User: A tyrosine stands out on a loop of my target, a DUF3221 domain-containing protein from Clostridia. How does this nanobody meet it?

Target: MKKRFSIMLYLLLTVTLMACNASASENSSPNDAPGIIGYVMEKEDDRILVIDPEAQDFSETGGVSEYYNAIWFNNAPKDIGIGEKVKVWYDYTRDSYPAQSEVMYIEVIPSQKPEGVNLTEGEALYKALTSQLLNTDSIIVVKTIEYKKETDKWDIKLKEIWSDILHDVEVDDR

Starting nanobody: DVQLQESGGGLVQAGGSLRLSCAASGSLSGFVLVGWWRQAPGKEREFVARIFRNGKTTLADSVKGRFTISIDSAENTLALQMNRLKPEDTAVYYCFAFNGRNYWGQGTQVTVSS

A model of the two together, with the target as the first chain:
């Protein structure tokens, strides 16, 4: 009788542990569209700032004419870095700008490499965003990321979202 | 969930003044802009004044020089000071906030008698 009771207790423990791991094994891409697609523009510990580079015009209903969706996400994987393009799924946002949320699921969009190029798009953007030539306190958004074969450099255009100020940053292809 | 509540509306004689207030359940500093709109009977809602997060203000031409918009950060309130009121200013006044979504108050009636 004591041995059967111990076996049932171990089986109950293993089932509960498997149930806890089942929630972790749901890492497959959701079927729904992501809540935001954008670049990681800033990182603070396990928080990432994701900004959609596609402007929206809300001027007809009282908003701004050039709105960029921007969200700080808690619980981001540590290997997600500045310059990466991501799809993020989330359940809620706290009402602020940038908005505040938690990652439910995140997927990195692979960077394309032009033929004969050393850096990925994400690596070039990282170098631009961490460059000492970029001197601003404003929230910035990606406008363009272009490799220029003629100069073997990346031309990265960034915009301050509160003004018409553009920052053109050149990055060597290594 | 942001809630906006206006106060300070009422009846005033032409040439008089009123001060409207809007209380927010969330921090006003968390919006891209906040402002005031108004709707007169039989008319569409029209812009009155707004403040952007960077402090820039914009007023409708019809109220420039008469109305002033401000934020009291300590009390988390948006205000509209309305001076030299005209009968044409009679409307329901709505507090408005924008952060990618539109948030509207319930409105407060302002009536300017001639």
């Amino acid at each position: 009788m004591k041995k059967r009771f111990s076996i049932m207790l171990y089986l109950l423990l293993t089932v509960t542990l498997m149930a806890c791991n089942a929630s972790a094994s749901e890492n497959s891409s959701p079927n729904d569209a992501p809540g935001i697609i954008g670049y990681v523009m800033e990182k603070e510990d396990d928080r990432i700032l994701v900004i959609d580079p596609e402007a929206q015009d809300f001027s007809e209903t009282g908003g701004v004419s050039e709105y960029y969706n921007a969200i700080w996400f808690n619980n981001a994987p540590k290997d997600i870095g500045i310059g990466e393009k991501v799809k993020v799924w989330y359940d809620y946002t706290r009402d602020s700008y940038p908005a505040q949320s938690e990652v439910m699921y995140i997927e990195v969009i692979p960077s394309q490499k032009p033929e004969g190029v050393n850096l990925t798009e994400g690596e070039a953007l990282y170098k631009a965003l961490t460059s000492q030539l970029l001197n601003t306190d404003s929230i910035i958004v990606v406008k363009t990321i272009e490799y220029k074969k003629e100069t073997d450099k990346w031309d990265i255009k960034l915009k301050e979202i509160w003004s018409d100020i553009l920052h053109d940053v050149e990055v060597d292809d290594r | 969930d942001v809630q906006l509540q206006e106060s300070g509306g009422g009846l005033v004689q032409a040439g008089g003044s009123l001060r409207l207030s809007c209380a927010a359940s969330g921090s006003l500093s968390g919006f891209v802009l906040v402002g005031w709109w108004r709707q007169a009977p039989g008319k569409e809602r029209e812009f009155v004044a707004r403040i952007f997060r960077n402090g820039k203000t914009t007023l409708a031409d019809s109220v420039k020089g008469r109305f002033t918009i401000s934020i009291d950060s300590a009390e988390n309130t948006l205000a509209l000071q309305m001076n030299r009121l005209k009968p044409e200013d009679t409307a329901v006044y709505y507090c408005f906030a924008f952060n990618g979504r539109n948030y509207w108050g319930q409105g407060t009636q302002v009536t300017v008698s001639s």

Reply: That tyrosine is target Y97. With numbering sequential along each chain, binder G30 and R53 hydrogen-bond to its backbone, while binder V32 rests against it and target W162. Nearby, binder Y103 bonds to target D95, and binder F96, F98 and N102 engage the target loop spanning F58 to Y67. All structures and binding effects here come from prediction, not from laboratory measurement.

User: What happens with F52L and R53F together, in CDR2?

Reply: The pair is predicted to be tolerated, without gain, so the starting design stays. Position 52 only grazes target V64 with either residue. F53 keeps the arginine's contact with target W162 but cannot donate its hydrogen bond to the Y97 backbone. Binder N99 also switches from target Y67 to S96 and Y97. Opposing effects could be cancelling out.

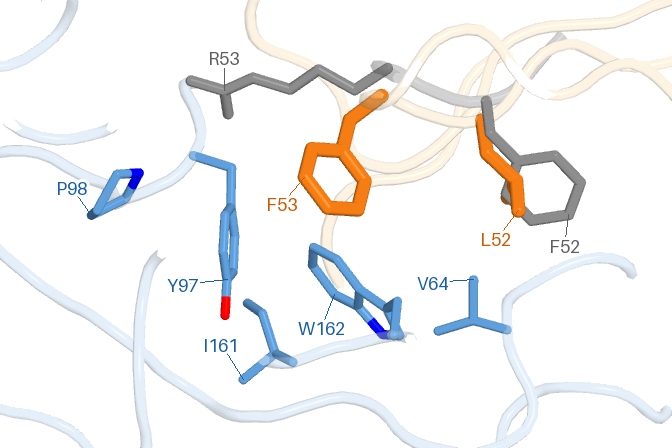
F52L and R53F near target V64, Y97 and W162, with old side chains gray, new ones orange and target residues blue. Here and below, any dashes link polar atoms that lie close in one sampled model; the discussion ignores those that don't recur across predictions.

User: And F31L, in CDR1?

Reply: This mutant is expected to be a stronger binder and becomes the best design so far. F31 has no lasting target contact, whereas leucine settles against target D95, perhaps because it fits where a rigid ring does not. Binder F98 also gains contact with target V64, and binder N99 trades its hydrogen bond with target Y67 for one to the S96 backbone.

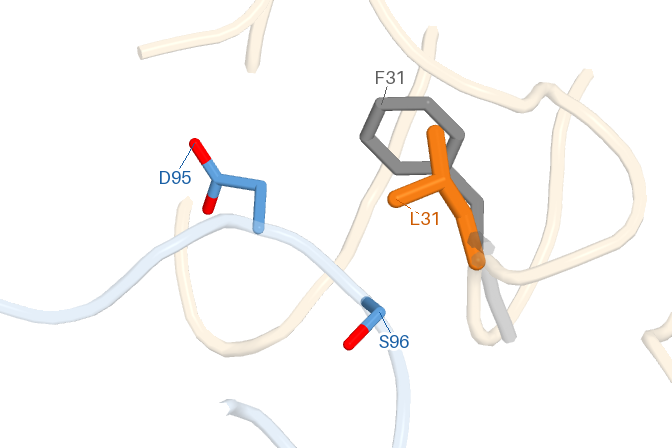
F31L beside target D95 and S96.

User: What about adding F96E and N102Y, in CDR3?

Reply: They are predicted to destabilize the complex severely and are dropped. Binder F96 normally lies against target G62, and N102 hydrogen-bonds to the T61 backbone, but the mutant has no reliable docked position. A charge against a glycine loop could be costly, as could a ring replacing a small polar group. The pair does not separate these possibilities.

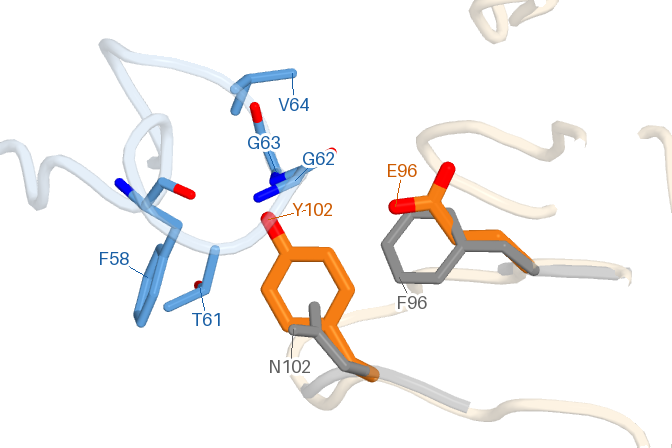
F96E and N102Y laid onto the earlier design's pose, near target T61, G62 and G63.

User: How does F52L do without the change at 53?

Reply: It is predicted to be advantageous and joins F31L in the best design so far. Leucine, like phenylalanine, only brushes target V64, and binder R53 loses its packing against target Y97. The contacts do not explain the gain.

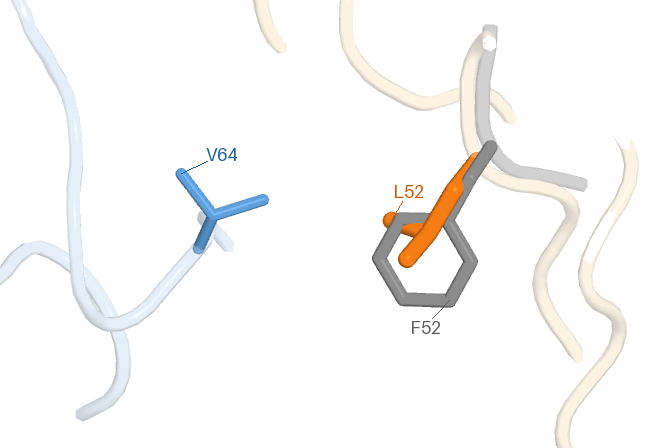
F52L near target V64.

User: Suppose two CDR3 asparagines change, with N99F and N102F?

Reply: That mutant is expected to be a much weaker binder and is set aside. Binder N99 and N102 hydrogen-bond to the backbones of target S96 and T61, respectively. Phenylalanine side chains can make neither bond, and the model no longer places the nanobody with confidence. Lost bonds or added bulk at either position may be responsible.

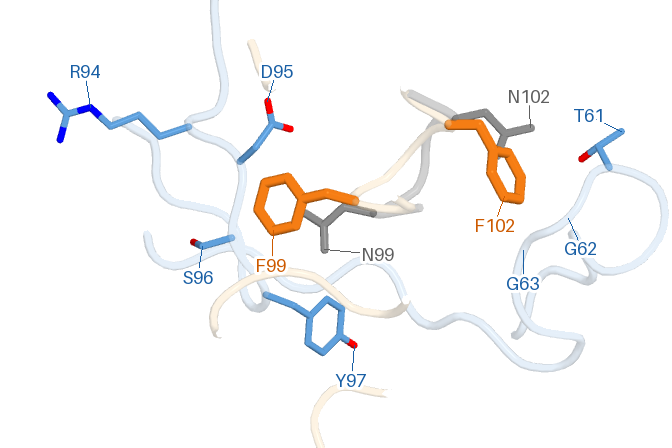
N99F and N102F laid onto the earlier design's pose, near target T61 and S96.

User: What does F98Q do?

Reply: It is predicted to be highly damaging, so F98 stays. This CDR3 ring nestles among target F58, G63, V64 and Y67, and with glutamine no dependable pose emerges. Since this is a single mutation, the loss belongs to position 98. A flexible polar amide is probably a poor substitute for a flat hydrophobic ring on this largely nonpolar patch.

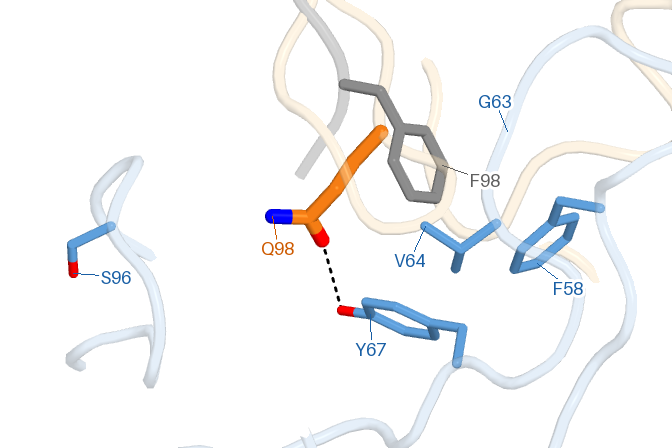
F98Q with target F58, G63, V64 and Y67.

User: And S29T, in CDR1?

Reply: It is predicted to be neutral and is not carried forward. Neither serine nor threonine keeps a contact with the target, so the extra methyl group presumably has nothing to engage.

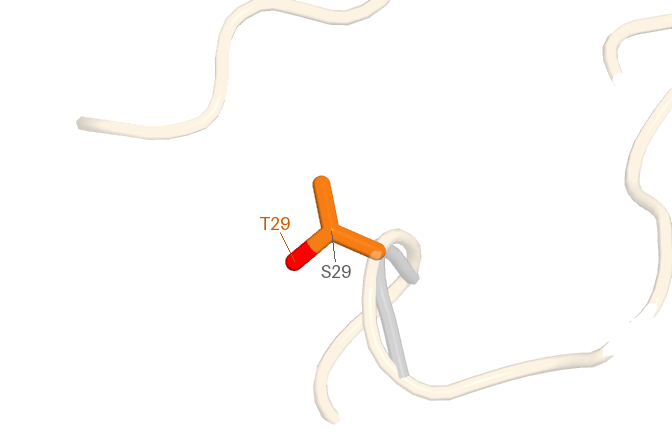
S29T, with no target residue close enough to be drawn.

User: How about R53F with G100L?

Reply: Together they are predicted to destabilize the complex greatly, and neither is kept. F53 gives up the backbone bond to target Y97 and leans on Y97, I139 and W162. In CDR3, L100 presses against target F58 and Y67, which glycine hardly reaches. Yet framework residue V2 loses both its packing and its hydrogen bond with target D95. Because R53F appeared earlier in a tolerated pair, G100L is the likelier cause, though it is not isolated.

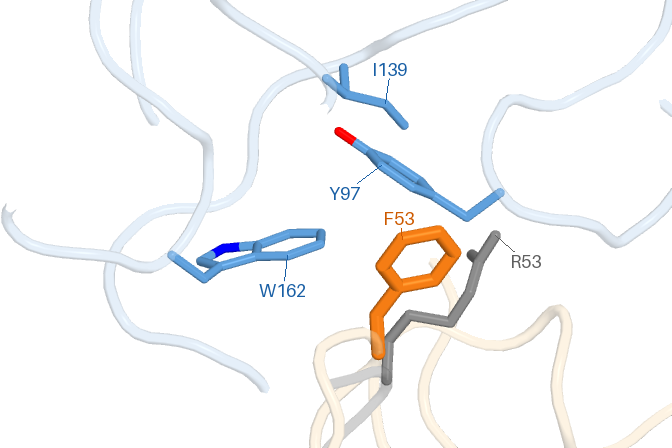
R53F with target Y97, I139 and W162.

User: What if Y103K puts a positive charge near target D95?

Reply: The mutation is predicted to be tolerated, with no advantage, so tyrosine remains. Y103, at the end of CDR3, hydrogen-bonds to D95, while lysine only skims it and forms no salt bridge. This suggests that the tyrosine's bond is dispensable, and shows that a nearby opposite charge need not pair up.

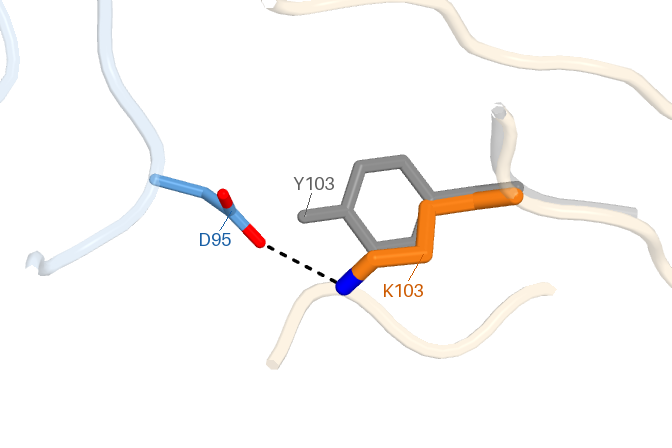
Y103K beside target D95.

User: What comes of L33F, in CDR1?

Reply: A far weaker binder is expected, and leucine is retained. L33 sits against target G63, whereas the phenylalanine mutant yields no trustworthy pose. Glycine lets a partner come right up to the backbone, so there may be little room for a larger, stiffer side chain.

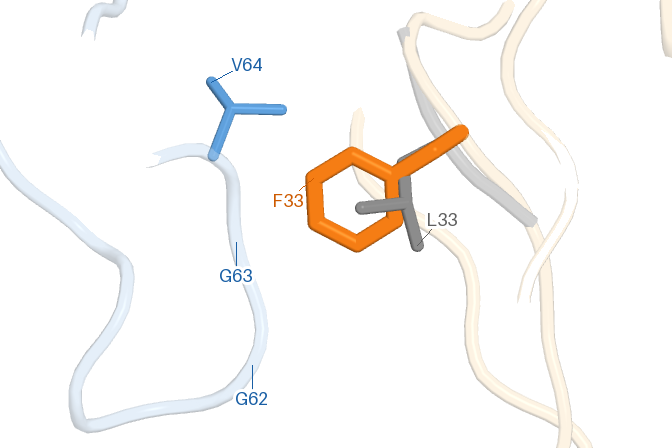
L33F laid onto the earlier design's pose, near target G62, G63 and V64.

User: And G30S combined with G100I?

Reply: The combination is predicted to be damaging and is left behind. S30 preserves the backbone-to-backbone bond with target Y97 and adds contact with S96. I100 packs against target F58 and Y67, but binder V2 loses its bond to D95, as it did in the mutant carrying G100L. Bulk at 100 may nudge the nanobody out of place, although G30S could also contribute.

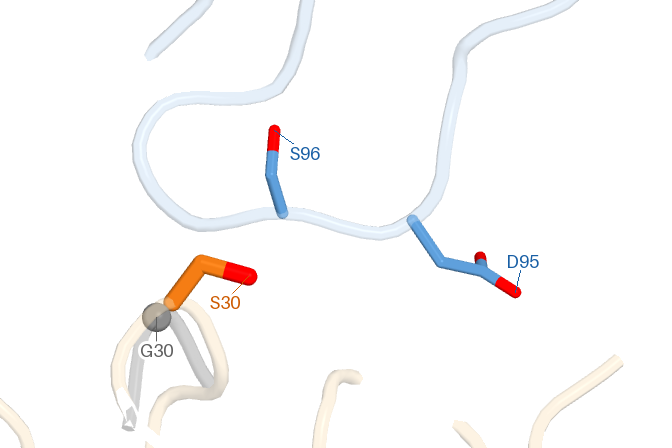
G30S beside target D95 and S96.

User: What about L52K with Y103F?

Reply: This mutant is predicted to destabilize the complex sharply and is discarded. K52 loses the light touch on target V64, and F103, lacking the hydroxyl, no longer holds D95. The nanobody shifts, breaking binder V2's bond to D95 and binder L33's contact with G63. Since Y103K shed the tyrosine's bond without predicted cost, the new charge at 52 is a plausible but unproven cause.

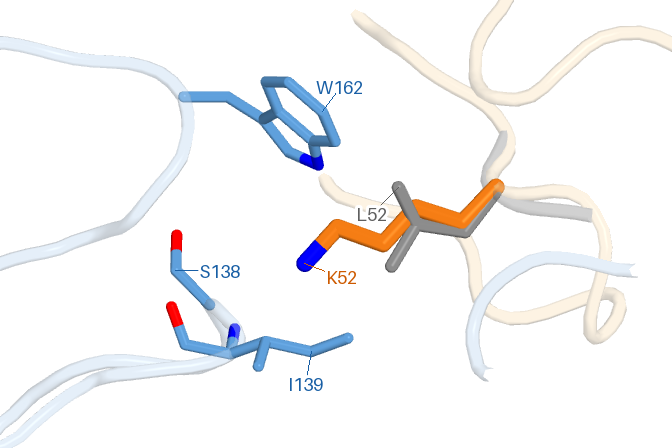
L52K, with the old binder laid onto the new pose, near target S138, I139 and W162.

User: How does R53L fare?

Reply: Predicted binding is about unchanged, and arginine stays. Leucine gives up the hydrogen bond to target Y97 and the contact with W162, resting against Y97 instead. Hydrophobic contact may make up for what is lost, so the arginine's bond appears replaceable.

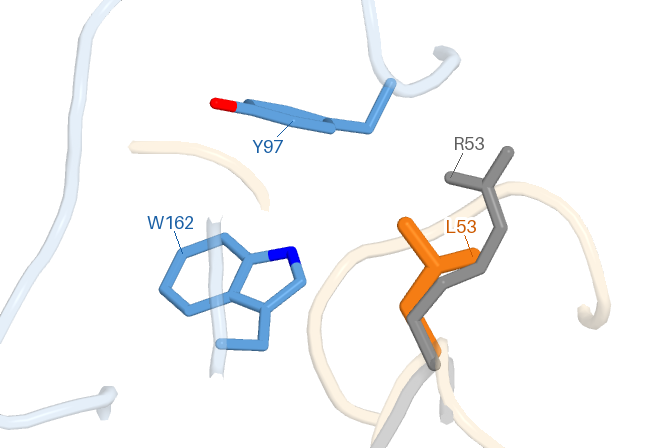
R53L with target Y97 and W162.

User: And L31I, which swaps leucine for its isomer?

Reply: It is predicted to be very damaging, so L31 is kept. Isoleucine fails to maintain leucine's contact with target D95. Binder V2 lets go of D95 too, and binder G30 loses its backbone bond to Y97, while binder L33 gains contact with V64. Isoleucine branches closer to the backbone, which may distort CDR1. With phenylalanine also ranking below leucine, shape seems to matter more here than hydrophobicity alone.

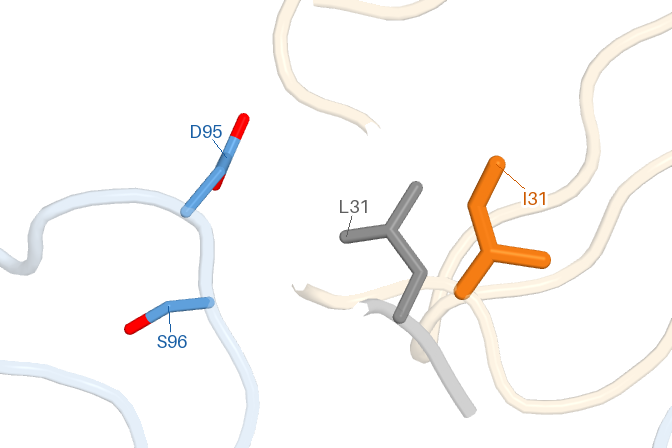
L31I beside target D95 and S96.

User: What do G30M and Y103I do together?

Reply: They are predicted to stabilize the complex, and both enter the best design so far. M30 keeps the backbone bond with target Y97 and lays its side chain against S96. I103 loses the hydrogen bond to target D95 and scarcely reaches it, but binder R101 now forms a salt bridge with D95, and binder N99 packs against S96. Removing the tyrosine may give R101 access, though neither mutation can be credited alone.

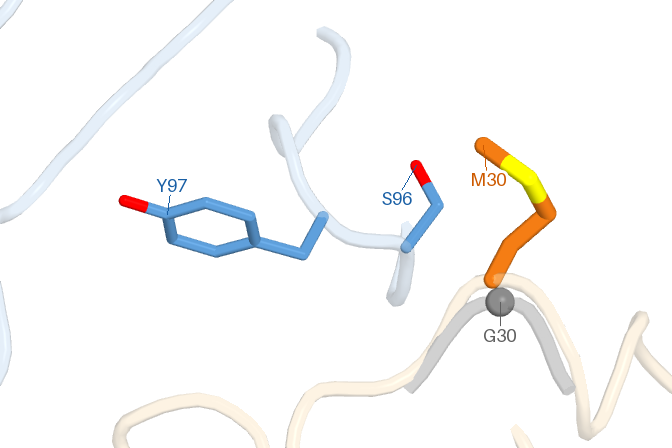
G30M beside target S96 and Y97.

User: And V32L, in CDR1?

Reply: The mutant is expected to be a weaker binder, so valine remains. Both residues touch target V64, Y67, Y97 and W162, so the contacts alone do not account for the loss. The longer leucine may crowd a space that valine already fills.

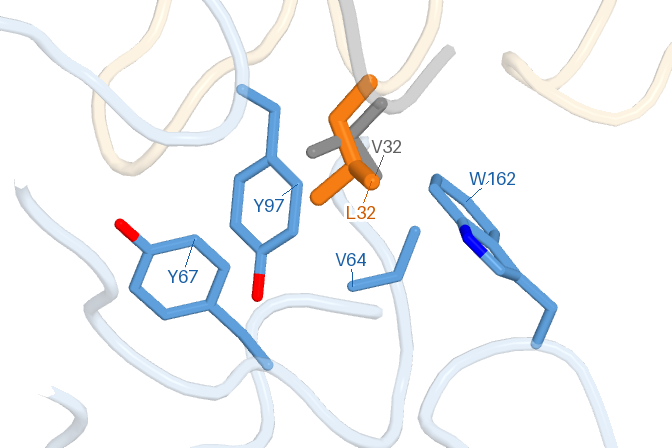
V32L among target V64, Y67, Y97 and W162.

User: Which design is best overall?

Reply: It carries G30M, F31L, F52L and Y103I. It has a confidently modelled interface and is expected to be a much stronger binder than the starting nanobody.

Final sequence: DVQLQESGGGLVQAGGSLRLSCAASGSLSMLVLVGWWRQAPGKEREFVARILRNGKTTLADSVKGRFTISIDSAENTLALQMNRLKPEDTAVYYCFAFNGRNIWGQGTQVTVSS

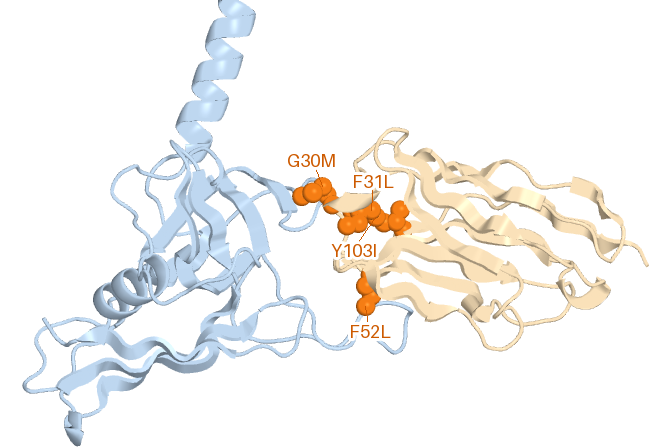
The whole final complex, with the target pale blue, the binder pale orange and side chains that differ from the start as orange spheres.

User: What does this target want from a binder?

Reply: The predictions favor closely fitting hydrophobic side chains on its loops: an aromatic ring at binder 98 against target F58, G63 and Y67, a compact valine at 32 beside target Y97 and W162, and leucine at 31 against target D95. Leucine is also preferred at 33 and 52.

Around these, the favored design has binder M30 bonded to the Y97 backbone, N99 and N102 bonded to the backbones of target S96 and T61, and F96 against target G62. Target D95 is held by binder D1, V2 and R101. The evidence for positions 30, 96, 99 and 102 comes only from paired mutations, while 29, 53 and 103 accept some variation.

The predictions argue against glutamine at 98, larger residues at 32 or 33, and isoleucine at 31. Less certainly, they disfavor bulk at 100, aromatic rings at 99 or 102, glutamate at 96 and lysine at 52. Added local packing is no guarantee of a gain, especially when binder V2 loses its hold on target D95.